User: The target is a DUF1667 domain-containing protein from Clostridia.

Target sequence: MELICILCPRGCHLQAELRDGQVVVSGNSCPRGERYGQEELTHPVRTVTSSVYVANGKGKMLSVKTNRPVAKESIPMVLEALADLQVAAPIRVGDVILGDVAGTGADIVATRNVPIV

Starting minibinder: GPLDFFYKFESFEEGKDFFNYKLPTYKRLLKYYKSKEELKKDIREELEEDFSKEEAEYLADFFYKELQ

Structure prediction before any mutation:
Amino acid sequence: MELICILCPRGCHLQAELRDGQVVVSGNSCPRGERYGQEELTHPVRTVTSSVYVANGKGKMLSVKTNRPVAKESIPMVLEALADLQVAAPIRVGDVILGDVAGTGADIVATRNVPIV
Amino acid sequence: GPLDFFYKFESFEEGKDFFNYKLPTYKRLLKYYKSKEELKKDIREELEEDFSKEEAEYLADFFYKELQ
């Protein structure tokens, strides 16, 4: 597995492999790059970010995220569940937009305020 | 390019997910806008919450060019 470390401006090009149940990382310039490569290879979950349409809001776009990580394999279904979702202003940060999205146990929550227009 | 902004994310996959999932989202949102320019404006304003004004403008231009 090839990665680019994003923990600093150096952008080290890493190699991460699973050998006998252990993660081996090379190409890092510091211990944080090694840990970064280890975590990326073994983390099967993601926090999903997206946007949905807002009716009657000052803006038309609301950024949202899952309130907990979801299985990587679930991401396409999460995005499909959001595809035509519309919400009405007002919206406040932390509002649950869609509960138990795609059966993942995670909720979609707002990440910005959208006042009514 | 977009990889120049990966330092803003906690992980490579998070940065990759940001770009890969935002583009289809913006394509679907286009139907609510009168023009690609109006959508670009909202994209820029949303990105300014997490990026500098200059970075947000660059990223908005990137997404705008991909709206076909």

Advisor: All structures and binding effects here are computed estimates, and none has been tested experimentally.

User: What does F6L/F9V/R28E do?

Advisor: It brings a predicted loss, and the mutant cannot be placed reliably on the target. In the parent, the starting design, Phe6 and Phe9 only graze target Ile6, while Arg28 lies against target Ala83 and hydrogen-bonds to its backbone. No single mutation can be blamed.

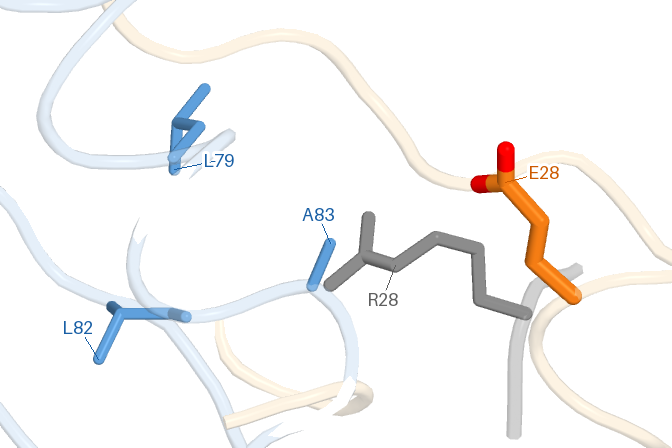
R28E overlaid on the parent's pose near target Leu79, Leu82 and Ala83, with the old side chain gray, the new orange and target residues blue. Dashes in these pictures mark polar contacts in a single prediction; a bond that most other predictions lack is treated as absent in the text.

User: What about R28I?

Advisor: Predicted binding is essentially unchanged. Ile28 still rests on target Ala83 without the hydrogen bond, and binder Tyr21 picks up target Val48. Arginine seems dispensable here, though the parent stays.

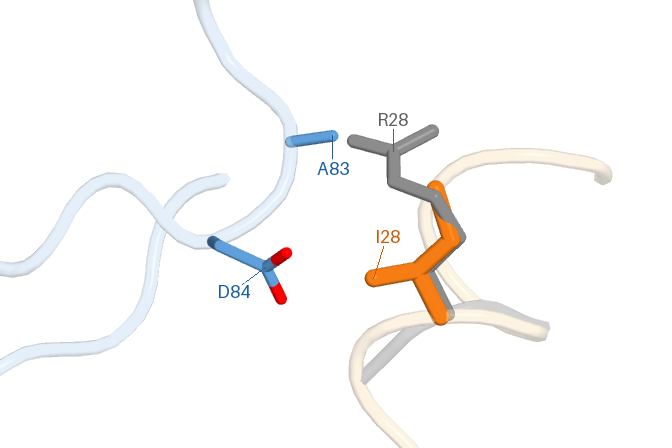
R28I beside target Ala83 and Asp84.

User: And E49K?

Advisor: It scores level with the parent and is not kept. Glu49 brushes target Ser63 and Arg112, and Lys49 only Arg112. The pose shifts, giving binder Asp50 a salt bridge to Arg112 but costing binder Tyr32 its hydrogen bonds.

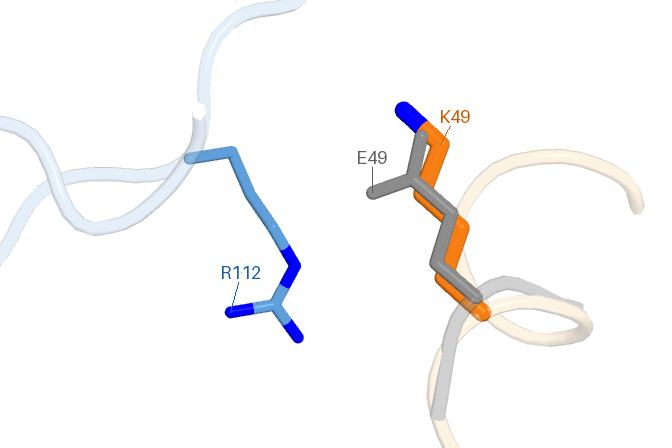
E49K near target Arg112.

User: How does Y26R fare?

Advisor: It underperforms in silico, with no dependable pose. The parent's Tyr26 lies against target Met61, and a flexible, charged arginine is probably a poor substitute for a ring beside that nonpolar side chain.

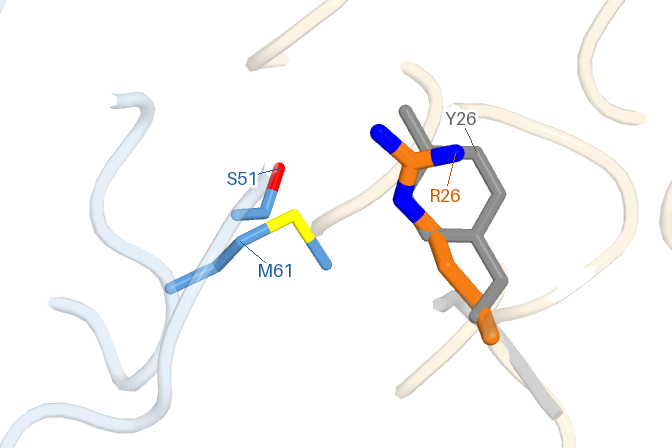
Y26R overlaid on the parent's pose near target Ser51 and Met61.

User: What happens with L39V?

Advisor: It is predicted to be tolerated, without benefit, so Leu39 stays. Either side chain only skims target Met61. In a shifted pose, the binder's N-terminus gains contacts with target Ile6, Leu7 and Cys8, while its second helix loses packing on target Leu79 and Gln86.

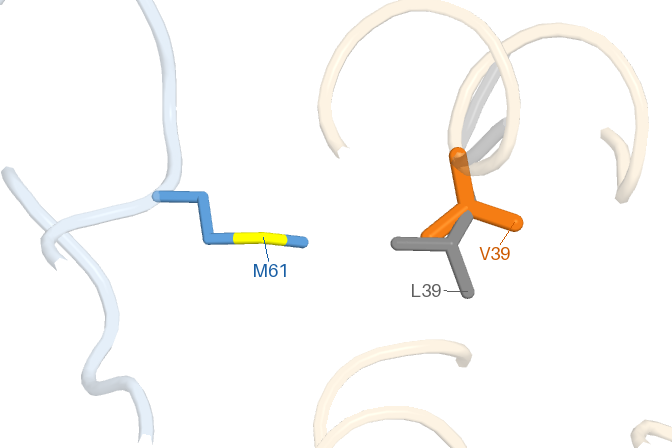
L39V near target Met61.

User: And E49Q?

Advisor: The computed effect is neutral, and the parent stands. Gln49 settles against target Arg112, and the pose moves so that binder Glu13 reaches target His43 and binder Tyr32 loses its backbone bond to target Lys60. Charge at position 49 appears to matter little.

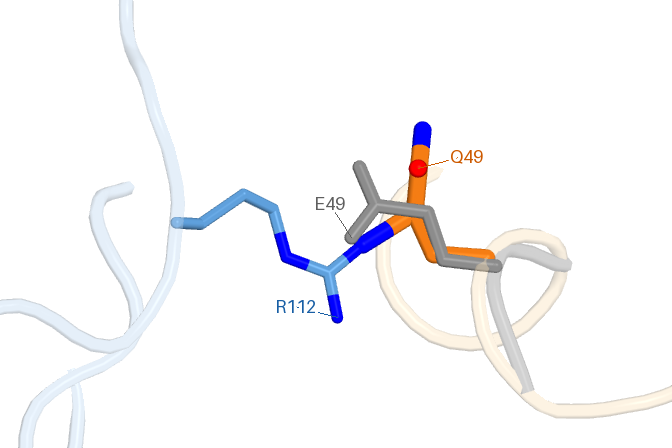
E49Q beside target Arg112.

User: What does Y21I do?

Advisor: It gives a large predicted gain and becomes the parent. From the second helix, Tyr21 contacts target Ile75 and Leu79, and Ile21 covers both plus Val48. Tyrosine also reaches Val48 in the R28I mutant without benefit, so the advantage may lie in how a compact, branched side chain fits this hydrophobic patch. Binder Asp17 also gains a salt bridge to target Lys72 and binder Asp42 meets target Met61, although binder Lys22 loses its hydrogen bond to target Ser51.

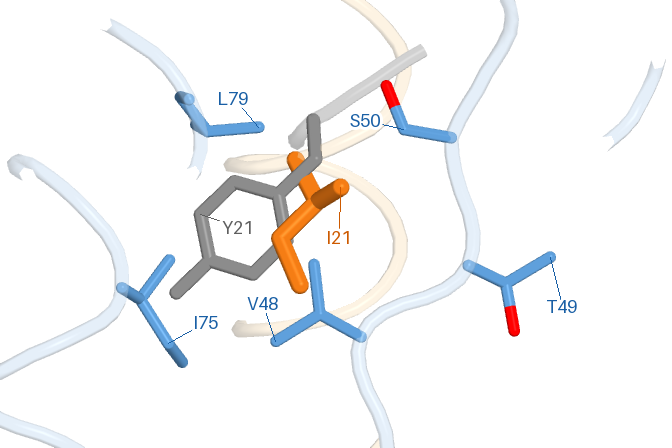
Y21I among target Val48, Thr49, Ser50, Ile75 and Leu79.

User: What about E10P?

Advisor: This mutant scores above the parent and replaces it. Glu10, in a loop, has no lasting target contact, whereas Pro10 lies against target Ile6 and makes a backbone-to-backbone hydrogen bond with target Ile4. Proline may hold the loop in a shape that suits this strand. Binder Ser11 also meets target Leu3, and binder Arg28 pairs with target Glu80.

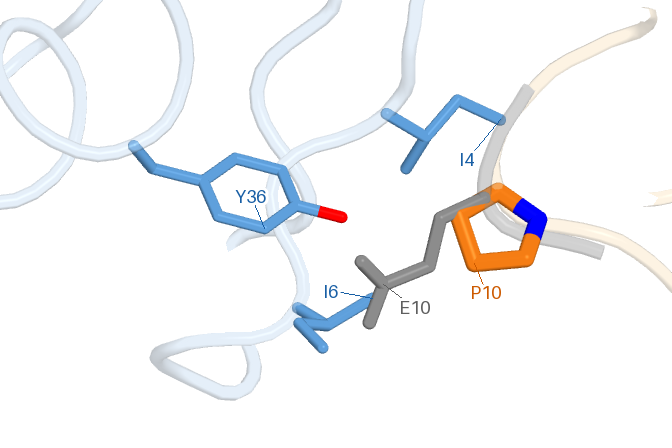
E10P near target Ile4, Ile6 and Tyr36.

User: How does K22F fare?

Advisor: It is predicted to be severely damaging and is dropped. Lys22 hardly reaches target Thr49, while Phe22 presses on Thr49 and Ser50. Binder Pro10 and Ser11 lose their hold on the target, suggesting that the ring fits only at the expense of contacts elsewhere.

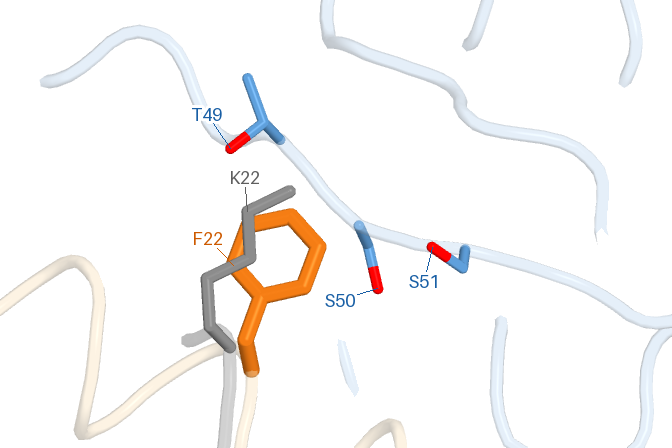
K22F beside target Thr49, Ser50 and Ser51.

User: And P24E/R28N/E49N?

Advisor: The combination is computed to be favorable and becomes the parent. Glu24 leans on target Leu79, where Pro24 has no steady contact. Asn28 stays on target Ala83 but gives up the Glu80 salt bridge, and Asn49 only brushes target Ser63, to which Glu49 hydrogen-bonds. Binder Phe18 gains target Thr49 and binder Lys31 bonds to the Ala83 backbone, while binder Tyr32 loses its hydrogen bonds. Removing a mid-helix proline could help, but no mutation is isolated here.

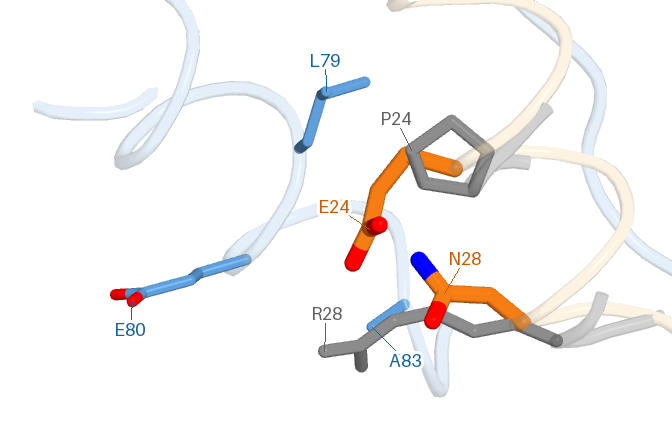
P24E and R28N near target Leu79, Glu80 and Ala83.

User: What does K34N do?

Advisor: It makes no appreciable predicted difference and is left out. Lys34, in a loop, has no steady partner, and Asn34 just grazes target Lys60. Binder Tyr32 regains its backbone bond to Lys60, while binder Glu13 leaves target Met1.

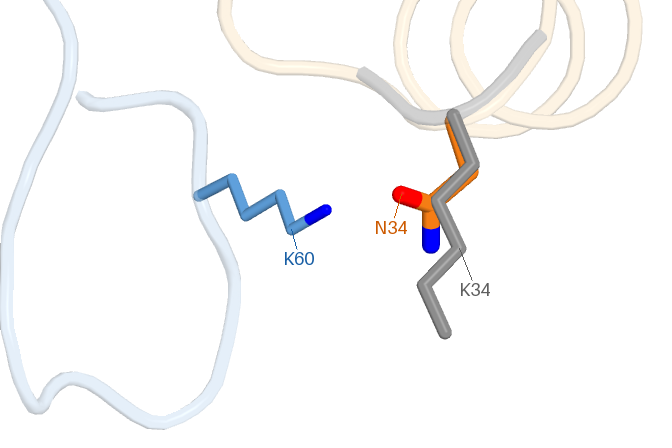
K34N near target Lys60.

User: What about Y7K/F18Q/F62V?

Advisor: The mutant roughly ties the parent in silico and is not adopted. Binder positions 7 and 62 stay out of steady contact with the target. Gln18 trades the packing of Phe18 on target Thr49 for a hydrogen bond to the backbone of target Thr47, so a ring may be optional here.

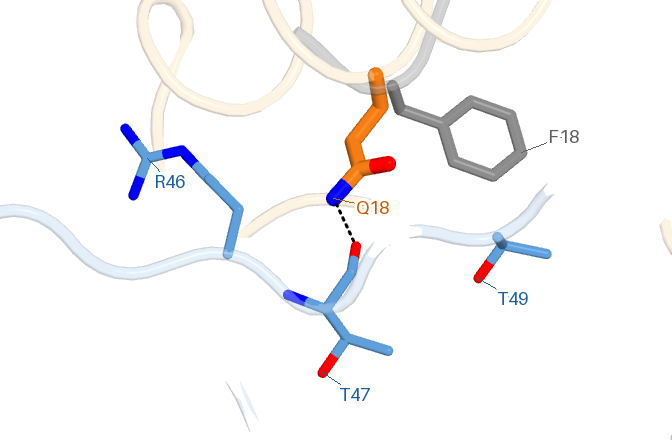
F18Q near target Arg46, Thr47 and Thr49.

User: And K22F on the present parent?

Advisor: It scores below the parent, so Lys22 stays. Lysine skims target Thr49 and Ser51, whereas Phe22 sits on Thr49 and binder Phe18 loses that contact. Again, the ring seems to displace other interactions.

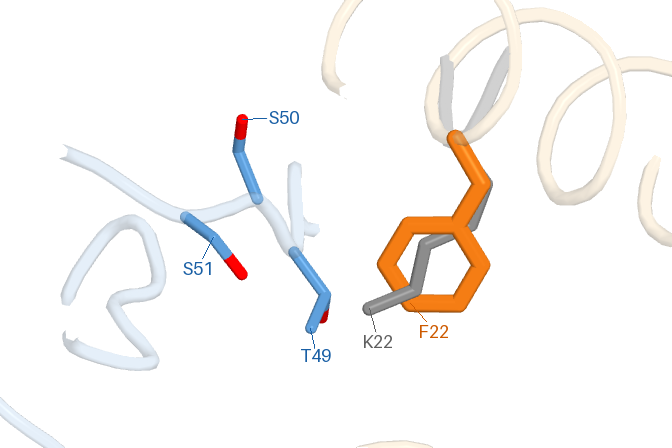
K22F near target Thr49, Ser50 and Ser51.

User: What happens with E55M?

Advisor: Computed binding holds steady, and the parent is retained. Neither side chain engages the target from this position in the fourth helix.

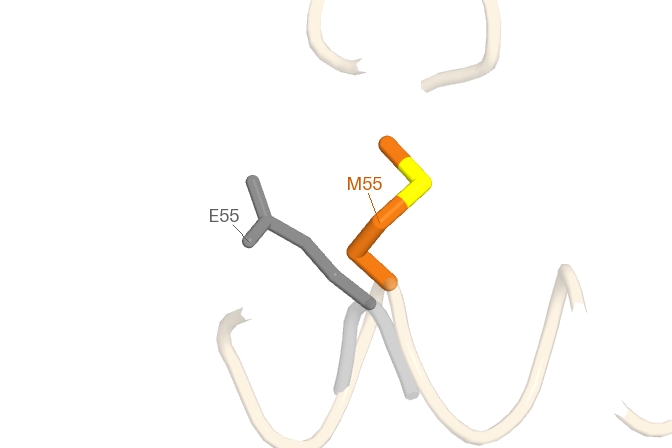
E55M, with no target residue close enough to draw.

User: How does F6Y/K22F/E45K fare?

Advisor: The result is a large predicted loss, and the mutant is discarded. Binder positions 6 and 45 lack steady target contacts before and after. Phe22 again takes target Thr49 as binder Phe18 loses it. K22F is the likely culprit, given its behavior alone, though the other mutations may contribute.

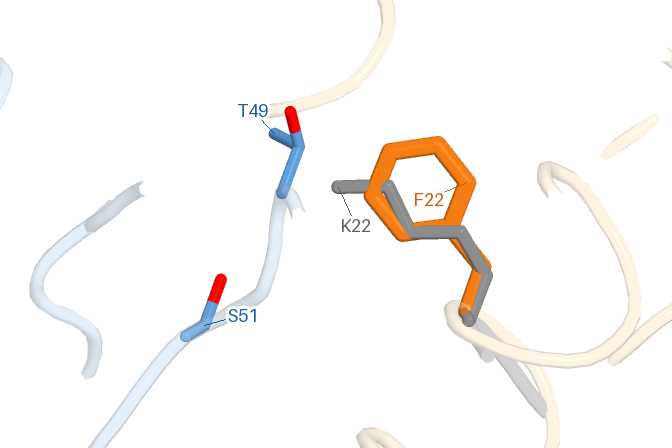
K22F beside target Thr49 and Ser51.

User: And I43L?

Advisor: It is predicted to be tolerated but no better, so Ile43 remains. Both isomers only brush target Met61. Binder Tyr32 and Asp42 gain hydrogen bonds to target Lys60, while binder Glu46 swaps its hydrogen bond to target Ser63 for simple contact.

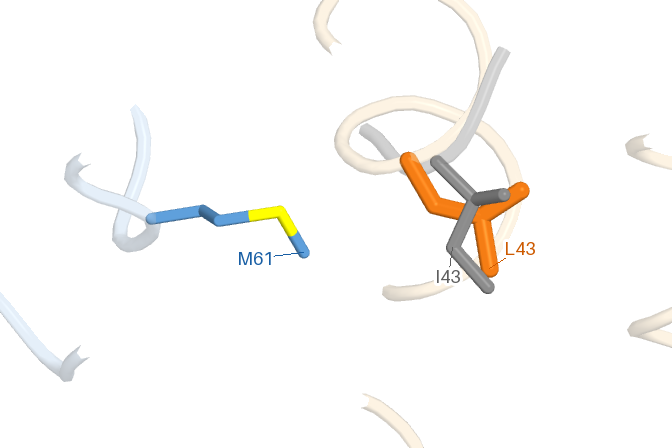
I43L near target Met61.

User: What does E14F do?

Advisor: It scores about even with the parent and is not kept. Glu14 rests on target Arg46, near the like charge of target Glu40. Phe14 removes that repulsion and contacts target Leu3, Glu40 and Arg46. Binder Glu13 and Phe18 lose packing, perhaps canceling the benefit.

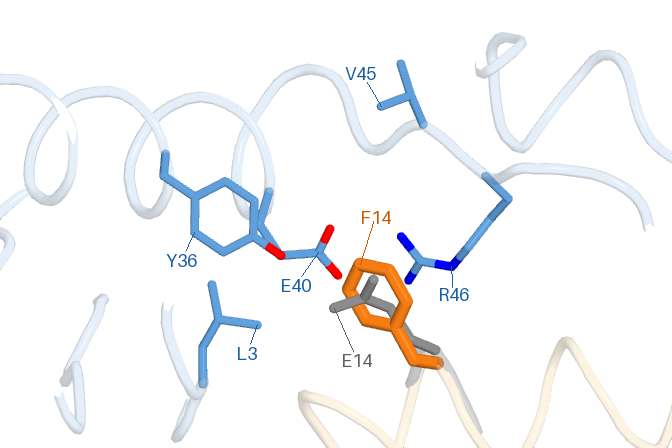
E14F among target Leu3, Tyr36, Glu40, Val45 and Arg46.

User: Which design is best overall, and what does this target want?

Advisor: The best carries E10P/Y21I/P24E/R28N/E49N. It scores far above the start in silico, with a confidently modeled interface.

Final sequence: GPLDFFYKFPSFEEGKDFFNIKLETYKNLLKYYKSKEELKKDIREELENDFSKEEAEYLADFFYKELQ

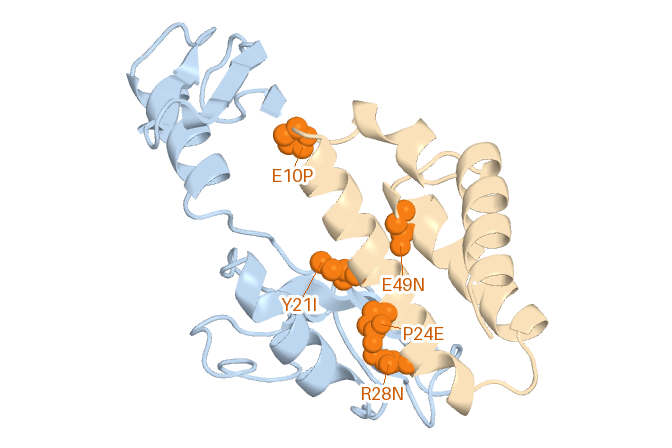
The final complex, with the target pale blue, the binder pale orange and changed side chains as orange spheres.

The predictions favor a binder whose second helix carries the interface. Position 21 does best with a compact, branched hydrophobe against target Val48, Ile75 and Leu79. Binder Thr25 hydrogen-bonds to target Ser50, Tyr26 and Leu29 cover target Met61, and Leu29 and Tyr32 meet target Tyr53. Proline is favored at binder position 10, beside target Ile4 and Ile6, as is the combination of Glu24, Asn28 and Asn49.

Polar contacts surround this core in the model, though their individual worth is untested. Binder Asp17 pairs with target Arg46 and Lys72, binder Lys31 with target Asp84, and binder Glu38 with target Lys60, while binder Glu46 hydrogen-bonds to target Ser51 and Ser63.

The substitutions tried at binder positions 14, 34, 39, 43 and 55 change little. The predictions argue against arginine in place of Tyr26, and most consistently against phenylalanine at position 22, where extra packing comes with lost contacts elsewhere.